The starting design was a 90-residue helical minibinder that rested its second and third helices against receptor-interacting serine/threonine-protein kinase 1-like isoform X1 from Pocillopora verrucosa.

Target sequence: MNYSFKDNSDTADDSPRKRRRSSSPSSSDPERNRSTAAPVKAGVPSNDELEDLSLELGGKWEELGGRLGFNQAAITCFDQDYRGLKKKAFKMLMAWKQREGFKATYKVLCDALCDKKVQCALLAEQFCCE

Starting binder sequence: QKKKKVKDLSEEDKKNIYEKAKKAMKKEAEKIPPGFTEEERDQLNEAMLELIKEMFKRFNIEFEQENYEEMADIFSELWEEVIKEILERQ

Co-folded model of the target and the binder:
């Protein structure tokens, strides 16, 4: 009977905080493997930049919208009200910018594009970094 | 002179930035004709971003992501005030 494990195996590895996403996204950027050390832009994306992004999002626009804080009812409204993936994405992005105002930053957009559910890190680098 | 960080600004400095930005934005808002459209709102929004960049320059603050984000709530409050005043004049 190997009853001697009570003190080693269970308490040594307790690092349960990983369940919470890295809640400090600002510190998680520096060493991403892509070697893109380019800093995230300050400010808010222009309407033209959001339109250009909308051309490249494809079907990812729904996942991006969810990460930007739109619930499923809102996503469904964008999907039903507009035709074509580009226009759906653009109207969603413009609604995000209007809702958030001067907090609709390149940083927020970059983090959303890099989210594991969205997986658009190349677009994040292209549109949100210097 | 060395560039400042927003985290090192006093509350009085932040208030001065707000008041100067507010004065400049109200001048831009006075150009808006009656019937304030979504297109005009978008144009004013982008004009305000340019004014924000100018305020950072005047206060010797680097226009970079960290500095901008520390001031973003203040700029959002300014935006709401400007929009409210435009709508009250309509």
């Amino acid at each position: 009977m190997n009853y001697s494990f009570k003190d080693n195996s269970d308490t040594a590895d307790d690092s349960p905080r990983k369940r919470r996403r890295s809640s400090s996204p600002s510190s998680s950027d520096p060493e991403r493997n892509r070697s893109t050390a380019a800093p995230v832009k300050a400010g808010v994306p222009s309407n033209d930049e959001l339109e250009d992004l909308s051309l490249e999002l494809g079907g990812k626009w729904e996942e991006l919208g969810g990460r930007l804080g739109f619930n499923q009812a809102a996503i469904t409204c964008f999907d039903q009200d507009y035709r074509g993936l580009k226009k759906k994405a653009f109207k969603m992005l413009m609604a995000w910018k209007q809702r958030e105002g001067f907090k609709a930053t390149y940083k927020v957009l970059c983090d959303a594009l890099c989210d594991k559910k969205v997986q658009c890190a190349l677009l994040a680098e292209q549109f949100c970094c210097e | 002179q060395k560039k400042k960080k927003v985290k090192d600004l006093s509350e009085e400095d932040k208030k001065n930035i707000y008041e100067k930005a507010k004065k400049a934005m109200k001048k831009e808002a006075e150009k808006i004709p009656p019937g304030f459209t979504e297109e005009e709102r978008d144009q004013l929004n982008e004009a305000m971003l340019e004014l924000i960049k100018e305020m950072f320059k005047r206060f010797n603050i680097e226009f970079e992501q960290e500095n901008y984000e520390e001031m973003a709530d203040i700029f959002s409050e300014l935006w709401e005030e400007v929009i409210k005043e435009i709508l009250e004049r309509q």

The binder's M48, I52, F75 and W79 gathered around F102, in a loop of the target. Binder Y68 lay against target G43 and T105 and hydrogen-bonded to the F102 backbone, while binder F63 touched target A42. On the binder's polar side, E46 hydrogen-bonded to the backbone of target N47, E69 hydrogen-bonded to target T105, and D73 formed a salt bridge with target K103. All structures and binding outcomes here are computed predictions, not measurements.

The first candidate, R41H+E69N+F75Y, was predicted to bind less well than the starting design. H41 gained a hydrogen bond to target Q98, and Y75 stayed against target F102. The shorter N69, however, lost the hydrogen bond to target T105 and only grazed it and K107. That loss may have mattered, but the changes were not tested separately. The starting design remained the current lead.

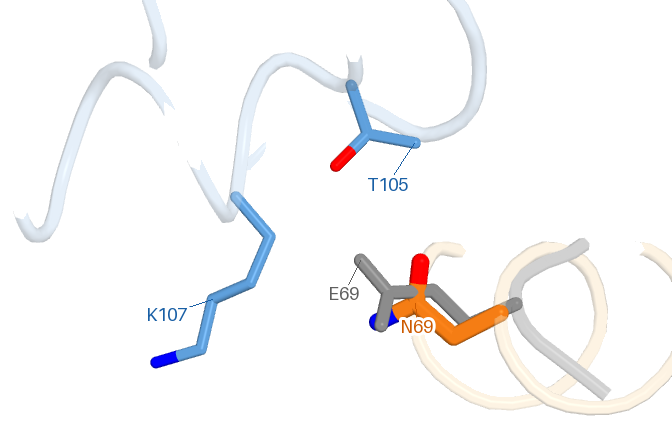
E69N beside target T105 and K107, with the old side chain in gray, the new one in orange and target residues in blue. These views use one predicted model apiece and draw its polar contacts as dashes; the text follows the consensus of the predictions, so the two can differ.

The Y68T variant seemed, in the model, to bind far less strongly than the current lead. It could not be placed reliably on the target, so its contacts were unknown. Threonine is too short to replace a ring that had reached target G43 and T105 and bonded to the F102 backbone, which suggests that the tyrosine was an anchor.

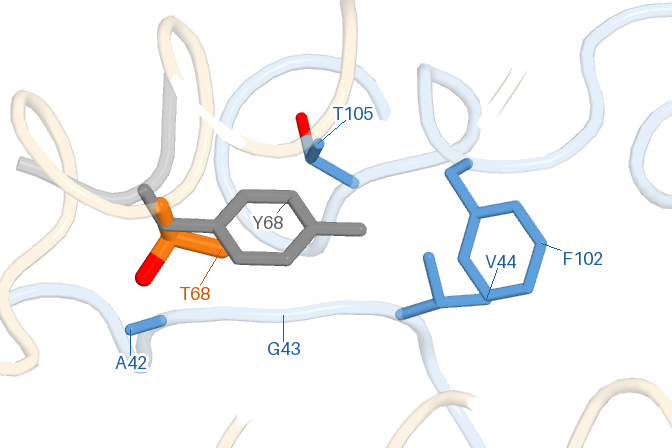
Y68T overlaid on the earlier design's pose, with target A42, G43, V44, F102 and T105.

With D42N+Q65A, the predicted interaction was reinforced. Binder D42 had only brushed target N47 and M94, whereas the neutral N42 hydrogen-bonded to target Q98. Position 65 gave up target K107 and, as alanine, lightly touched target V40, K41 and A42.

The binder also settled differently. Its E38 met target Q98, and its N45 bonded to that residue's backbone and touched target G101, while the D73 salt bridge and W79's contact with target F102 disappeared. A closer fit along helix 2 may explain the gain, though neither change could take sole credit. This candidate became the current lead.

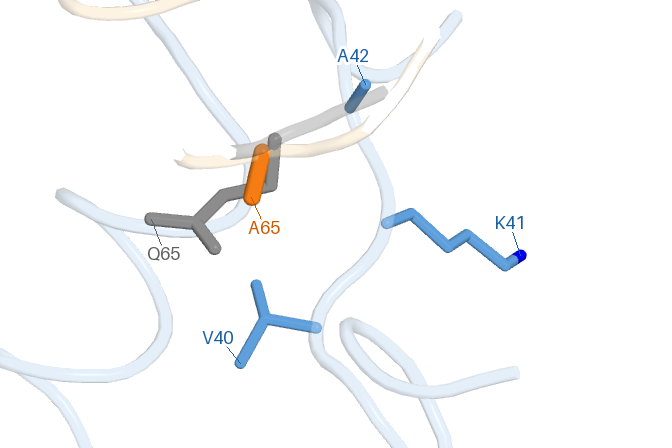
Q65A near target V40, K41 and A42, with the old binder overlaid on the new pose.

For E80A, predicted binding was preserved. The glutamate had only skimmed target S4, and the alanine made no lasting contact, so this side chain probably contributed little. With no gain, the change was not kept.

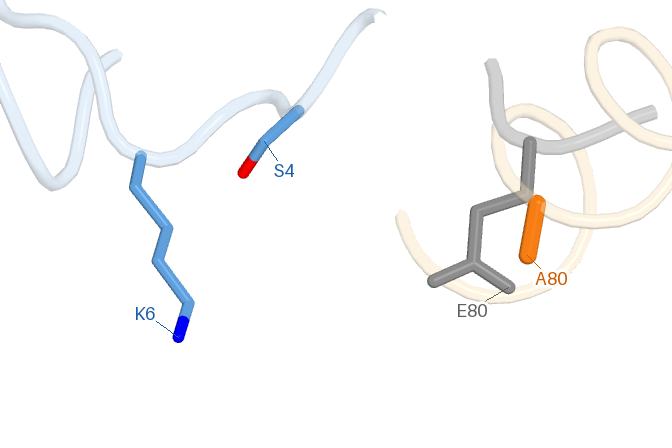
E80A with target S4 and K6.

R41E+I52Y severely compromised predicted affinity. The charge reversal at binder position 41 traded a contact with target Q98 for one with target Y3, while Y52 still touched target F102. The D73 salt bridge and W79's contact with F102 returned, but E38 and N45 lost their hold on target Q98 and G101. Either the new acid or the bulkier ring could have unsettled helix 2, and the pair was discarded.

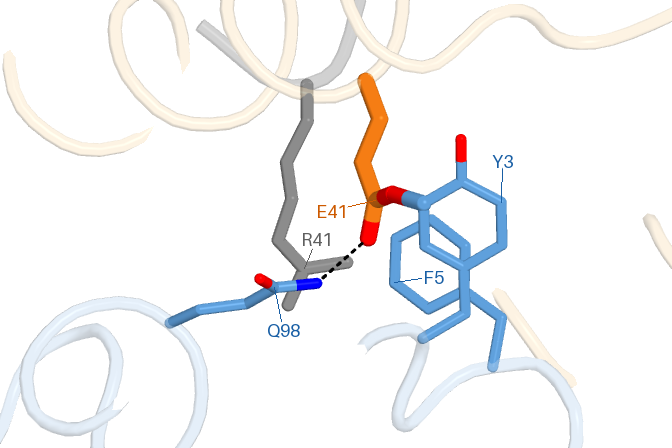
R41E with target Y3, F5 and Q98, the old binder overlaid on the new pose.

Relative to the current lead, L49M made a poorer predicted binder. Leucine had touched both V44 and F102 of the target, whereas methionine lay against G43 and V44 and left the phenylalanine. The binder moved, gaining contacts through E69, D73 and W79 but losing those of E38, N42 and N45 with target Q98. Leucine's compact, branched shape apparently filled this space better than a flexible chain, and it was retained.

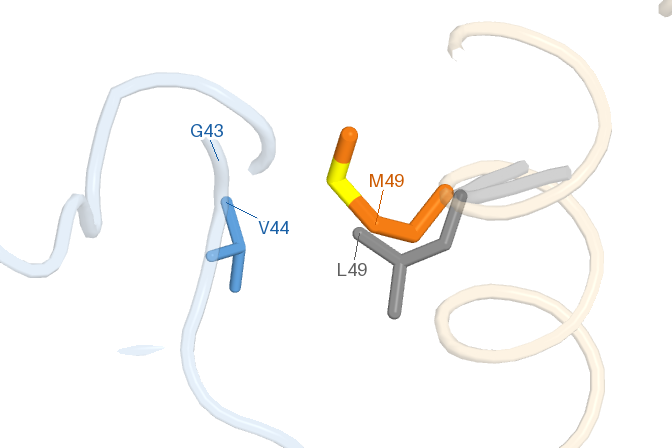
L49M beside target G43 and V44, with the old binder overlaid on the new pose.

F63K+A72V+E80H sent predicted binding sharply downward, leaving no dependable model of the complex. In the current lead, F63 rested on target A42 and A72 on target F102, while E80 was peripheral. Lysine would put a charge in place of a nonpolar ring, and valine might crowd F102. Since position 80 had tolerated alanine, the other changes were the likelier causes, although histidine was never tested alone.

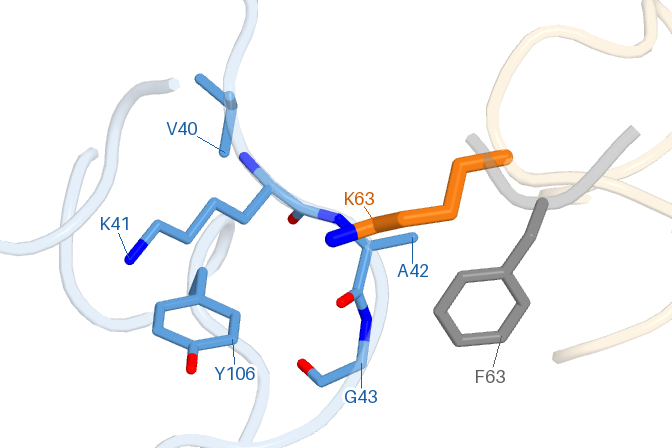
F63K overlaid on the earlier design's pose, with target V40, K41, A42, G43 and Y106.

Y68S+I83L appeared to bind much more weakly in the calculation, and its position on the target was uncertain. Binder I83 had made no regular contact, whereas Y68 had spanned target A42, G43, F102 and T105. Serine keeps a hydroxyl but cannot carry it as far as tyrosine does. Together with the threonine result, this pointed to the loss of the ring.

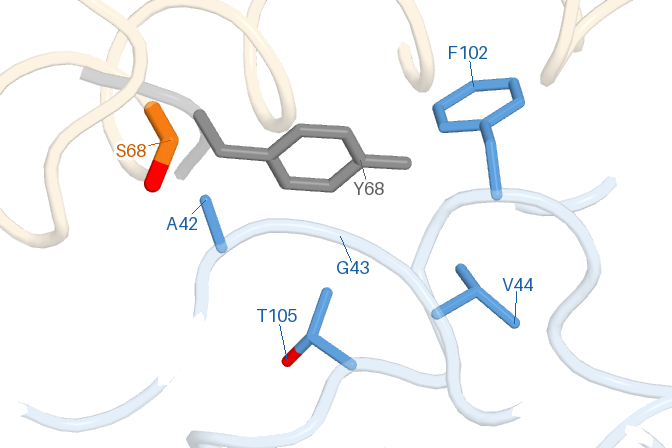
Y68S overlaid on the earlier design's pose, with target A42, G43, V44, F102 and T105.

W79H left the predicted interaction about as strong as before. In the current lead the tryptophan touched target Y3, and after the binder repositioned, the histidine touched target F102. Binder S76 gained a hydrogen bond to target K103, while binder R41 left target Q98. These exchanges may have balanced out, and a large ring seemed unnecessary here. The current lead stayed as it was.

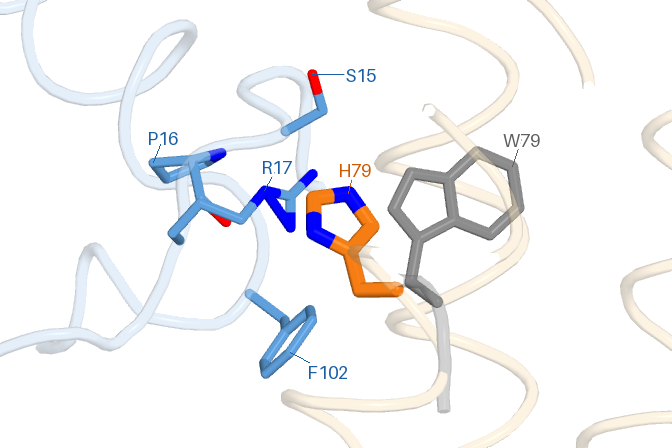
W79H with target S15, P16, R17 and F102, the old binder overlaid on the new pose.

D73N enhanced predicted binding. Both aspartate and asparagine only grazed target K103, so the local contact did not explain the gain. The binder did reseat itself, bringing M25 and W79 against target F102 and Y68 against target V44, while E38 and N45 released target Q98 and G101. Removing the charge may have favored a pose with more nonpolar contact. This candidate became the current lead.

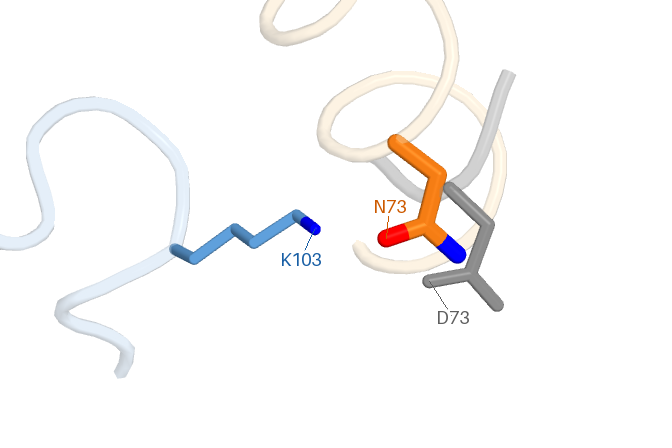
D73N beside target K103.

M48E+E64D+F75I cut predicted affinity steeply. E48 and I75 still touched target F102, and position 64 remained at the fringe of target A42. In the altered pose, E38 and N45 hydrogen-bonded to target Q98, but M25 left target F102 and Y68 left target V44. A carboxylate beside a phenylalanine is costly to bury, and isoleucine offers less flat surface than the ring it replaced. Either could have contributed, and none of the changes was kept.

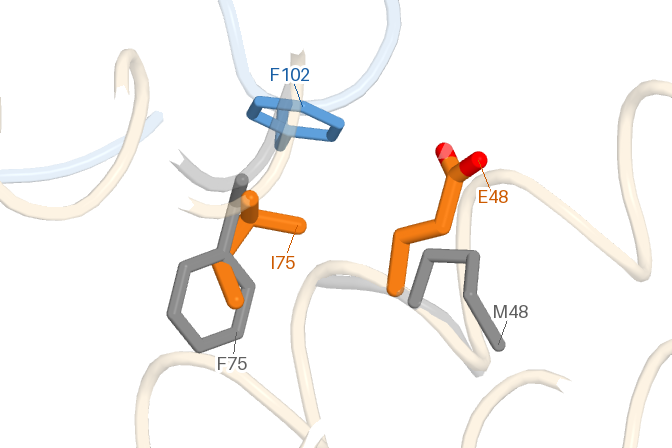
M48E and F75I around target F102, with the old binder overlaid on the new pose.

F63Y gave a predicted binder equivalent to the current lead. Despite some movement of the binder, tyrosine rested on target A42 as phenylalanine had. The added hydroxyl seemed to be tolerated without helping, and this candidate was not adopted.

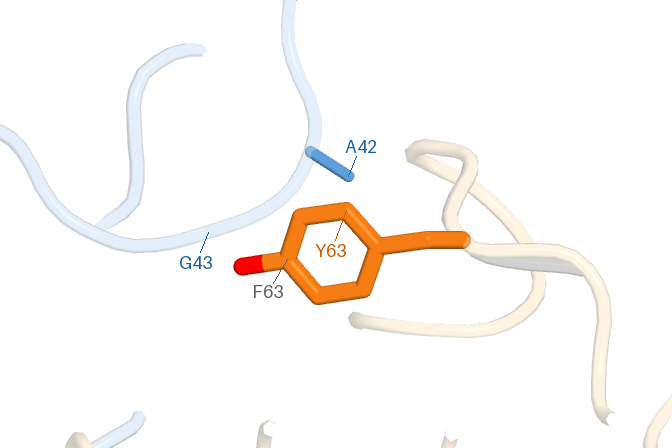
F63Y beside target A42 and G43, with the old binder overlaid on the new pose.

E19K+G35E+F63Y moved predicted binding upward. Y63 again lay against target A42, and positions 19 and 35 had no sustained target contact before or after. In the new pose, binder E38 formed a salt bridge with target K91 and binder N42 hydrogen-bonded to target N47, while W79 left target F102.

Because F63Y alone had been neutral, the gain presumably involved one or both of the other changes. They might have acted through overall electrostatics or the loop before helix 2, but their contacts did not reveal how. All three were carried forward in the new current lead.

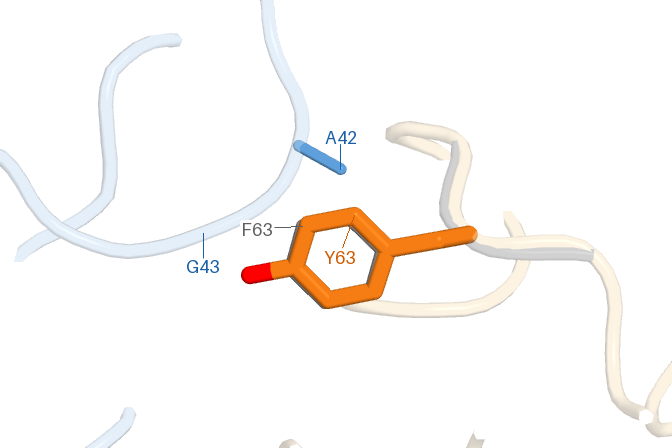
F63Y with target A42 and G43.

The E40Q+N73D variant was modelled as binding far less strongly than the current lead. Position 40 stayed clear of the target. The restored D73 formed a salt bridge with target K103, and binder E69 engaged target T105 and K107, but the E38 and N42 links to target K91 and N47 broke as the binder moved. Although E40Q was not tested alone, the result agreed with the earlier preference for N73. An attractive salt bridge can come with a less favorable overall pose.

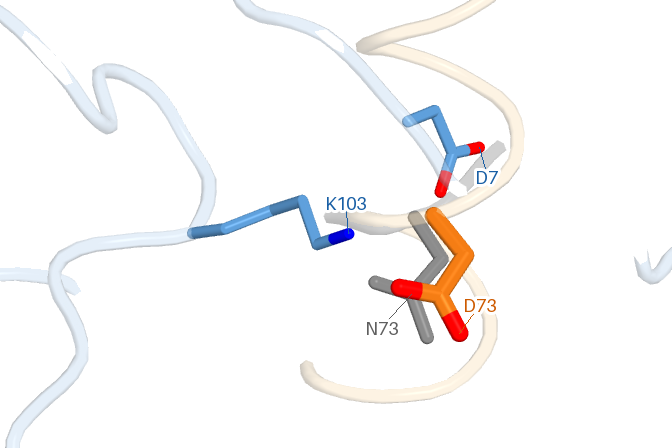
N73D with target D7 and K103, the old binder overlaid on the new pose.

I52R+E64Q+Y68M badly undermined the predicted interaction, and no trustworthy bound arrangement emerged. Arginine put a charge where I52 had touched target F102. Methionine removed both the ring and the hydroxyl of Y68, which had covered target A42, G43, V44 and T105 and bonded to the F102 backbone. Binder E64 had only brushed target A42, so the changes at 52 and 68 were the more plausible causes.

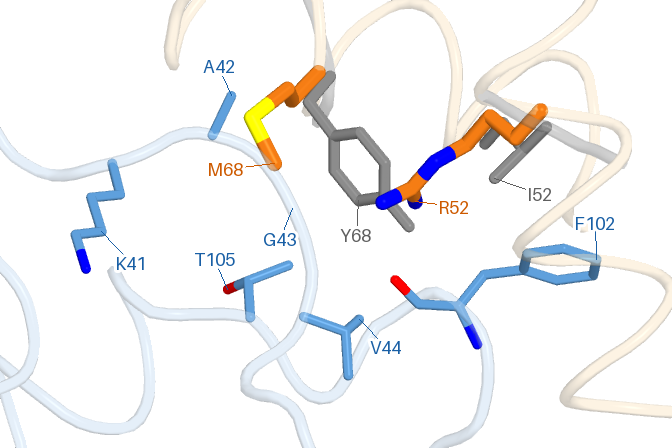
Y68M and I52R overlaid on the earlier design's pose, with target K41, A42, G43, V44, F102 and T105.

With Y68F+F75Y+S76M, predicted binding was greatly diminished. F68 kept the tyrosine's contacts with target A42, G43, V44 and T105 but could not hydrogen-bond to the F102 backbone. Y75 stayed against target F102, and M76 pressed on target F5, F102 and K103, where serine had made only faint contact.

The displaced binder gained contacts through R41, A65 and E69, including a salt bridge from R41 to target D7, but lost those of M25, E38 and N42 with target F102, K91 and N47. The missing hydroxyl was a reasonable suspect, though the accompanying changes prevented a firm conclusion. The current lead was unchanged.

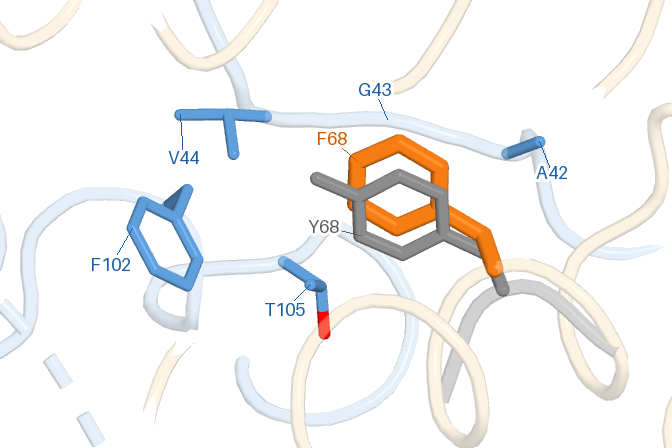
Y68F with target A42, G43, V44, F102 and T105, the old binder overlaid on the new pose.

The best design overall therefore carried E19K+G35E+D42N+F63Y+Q65A+D73N. It was predicted to bind far better than the starting design, with a confidently modelled interface.

Final binder sequence: QKKKKVKDLSEEDKKNIYKKAKKAMKKEAEKIPPEFTEEERNQLNEAMLELIKEMFKRFNIEYEAENYEEMANIFSELWEEVIKEILERQ

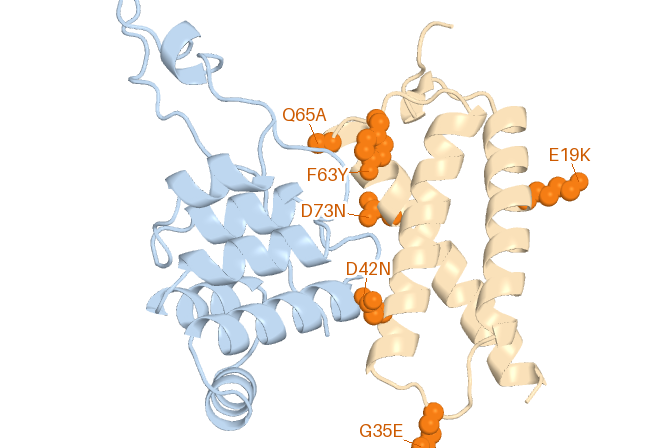
The whole final complex, with the target in pale blue, the binder in pale orange and side chains that differ from the start as orange spheres.

Against this target, the predictions favored a nonpolar pocket for its F102, built from binder M25, M48, L49, I52, A72 and F75. Leucine suited position 49 better than methionine, and candidates that put charge or extra bulk into the pocket fared poorly, though always alongside other changes. They also favored tyrosine at binder position 68, with its ring across target A42, G43, V44 and T105 and its hydrogen bond to the F102 backbone. Every candidate that replaced it fell far behind. At binder position 63, either phenylalanine or tyrosine served against target A42.

Around that core, the favored design used helix 2 for mostly polar contacts, pairing binder E38 with target K91, R41 with target Q98, N42 with target N47 and E46 with target K97. Binder positions 79 and 80 tolerated smaller side chains. At binder position 73, the predictions favored neutral asparagine and argued against an aspartate, even one able to form a salt bridge with target K103.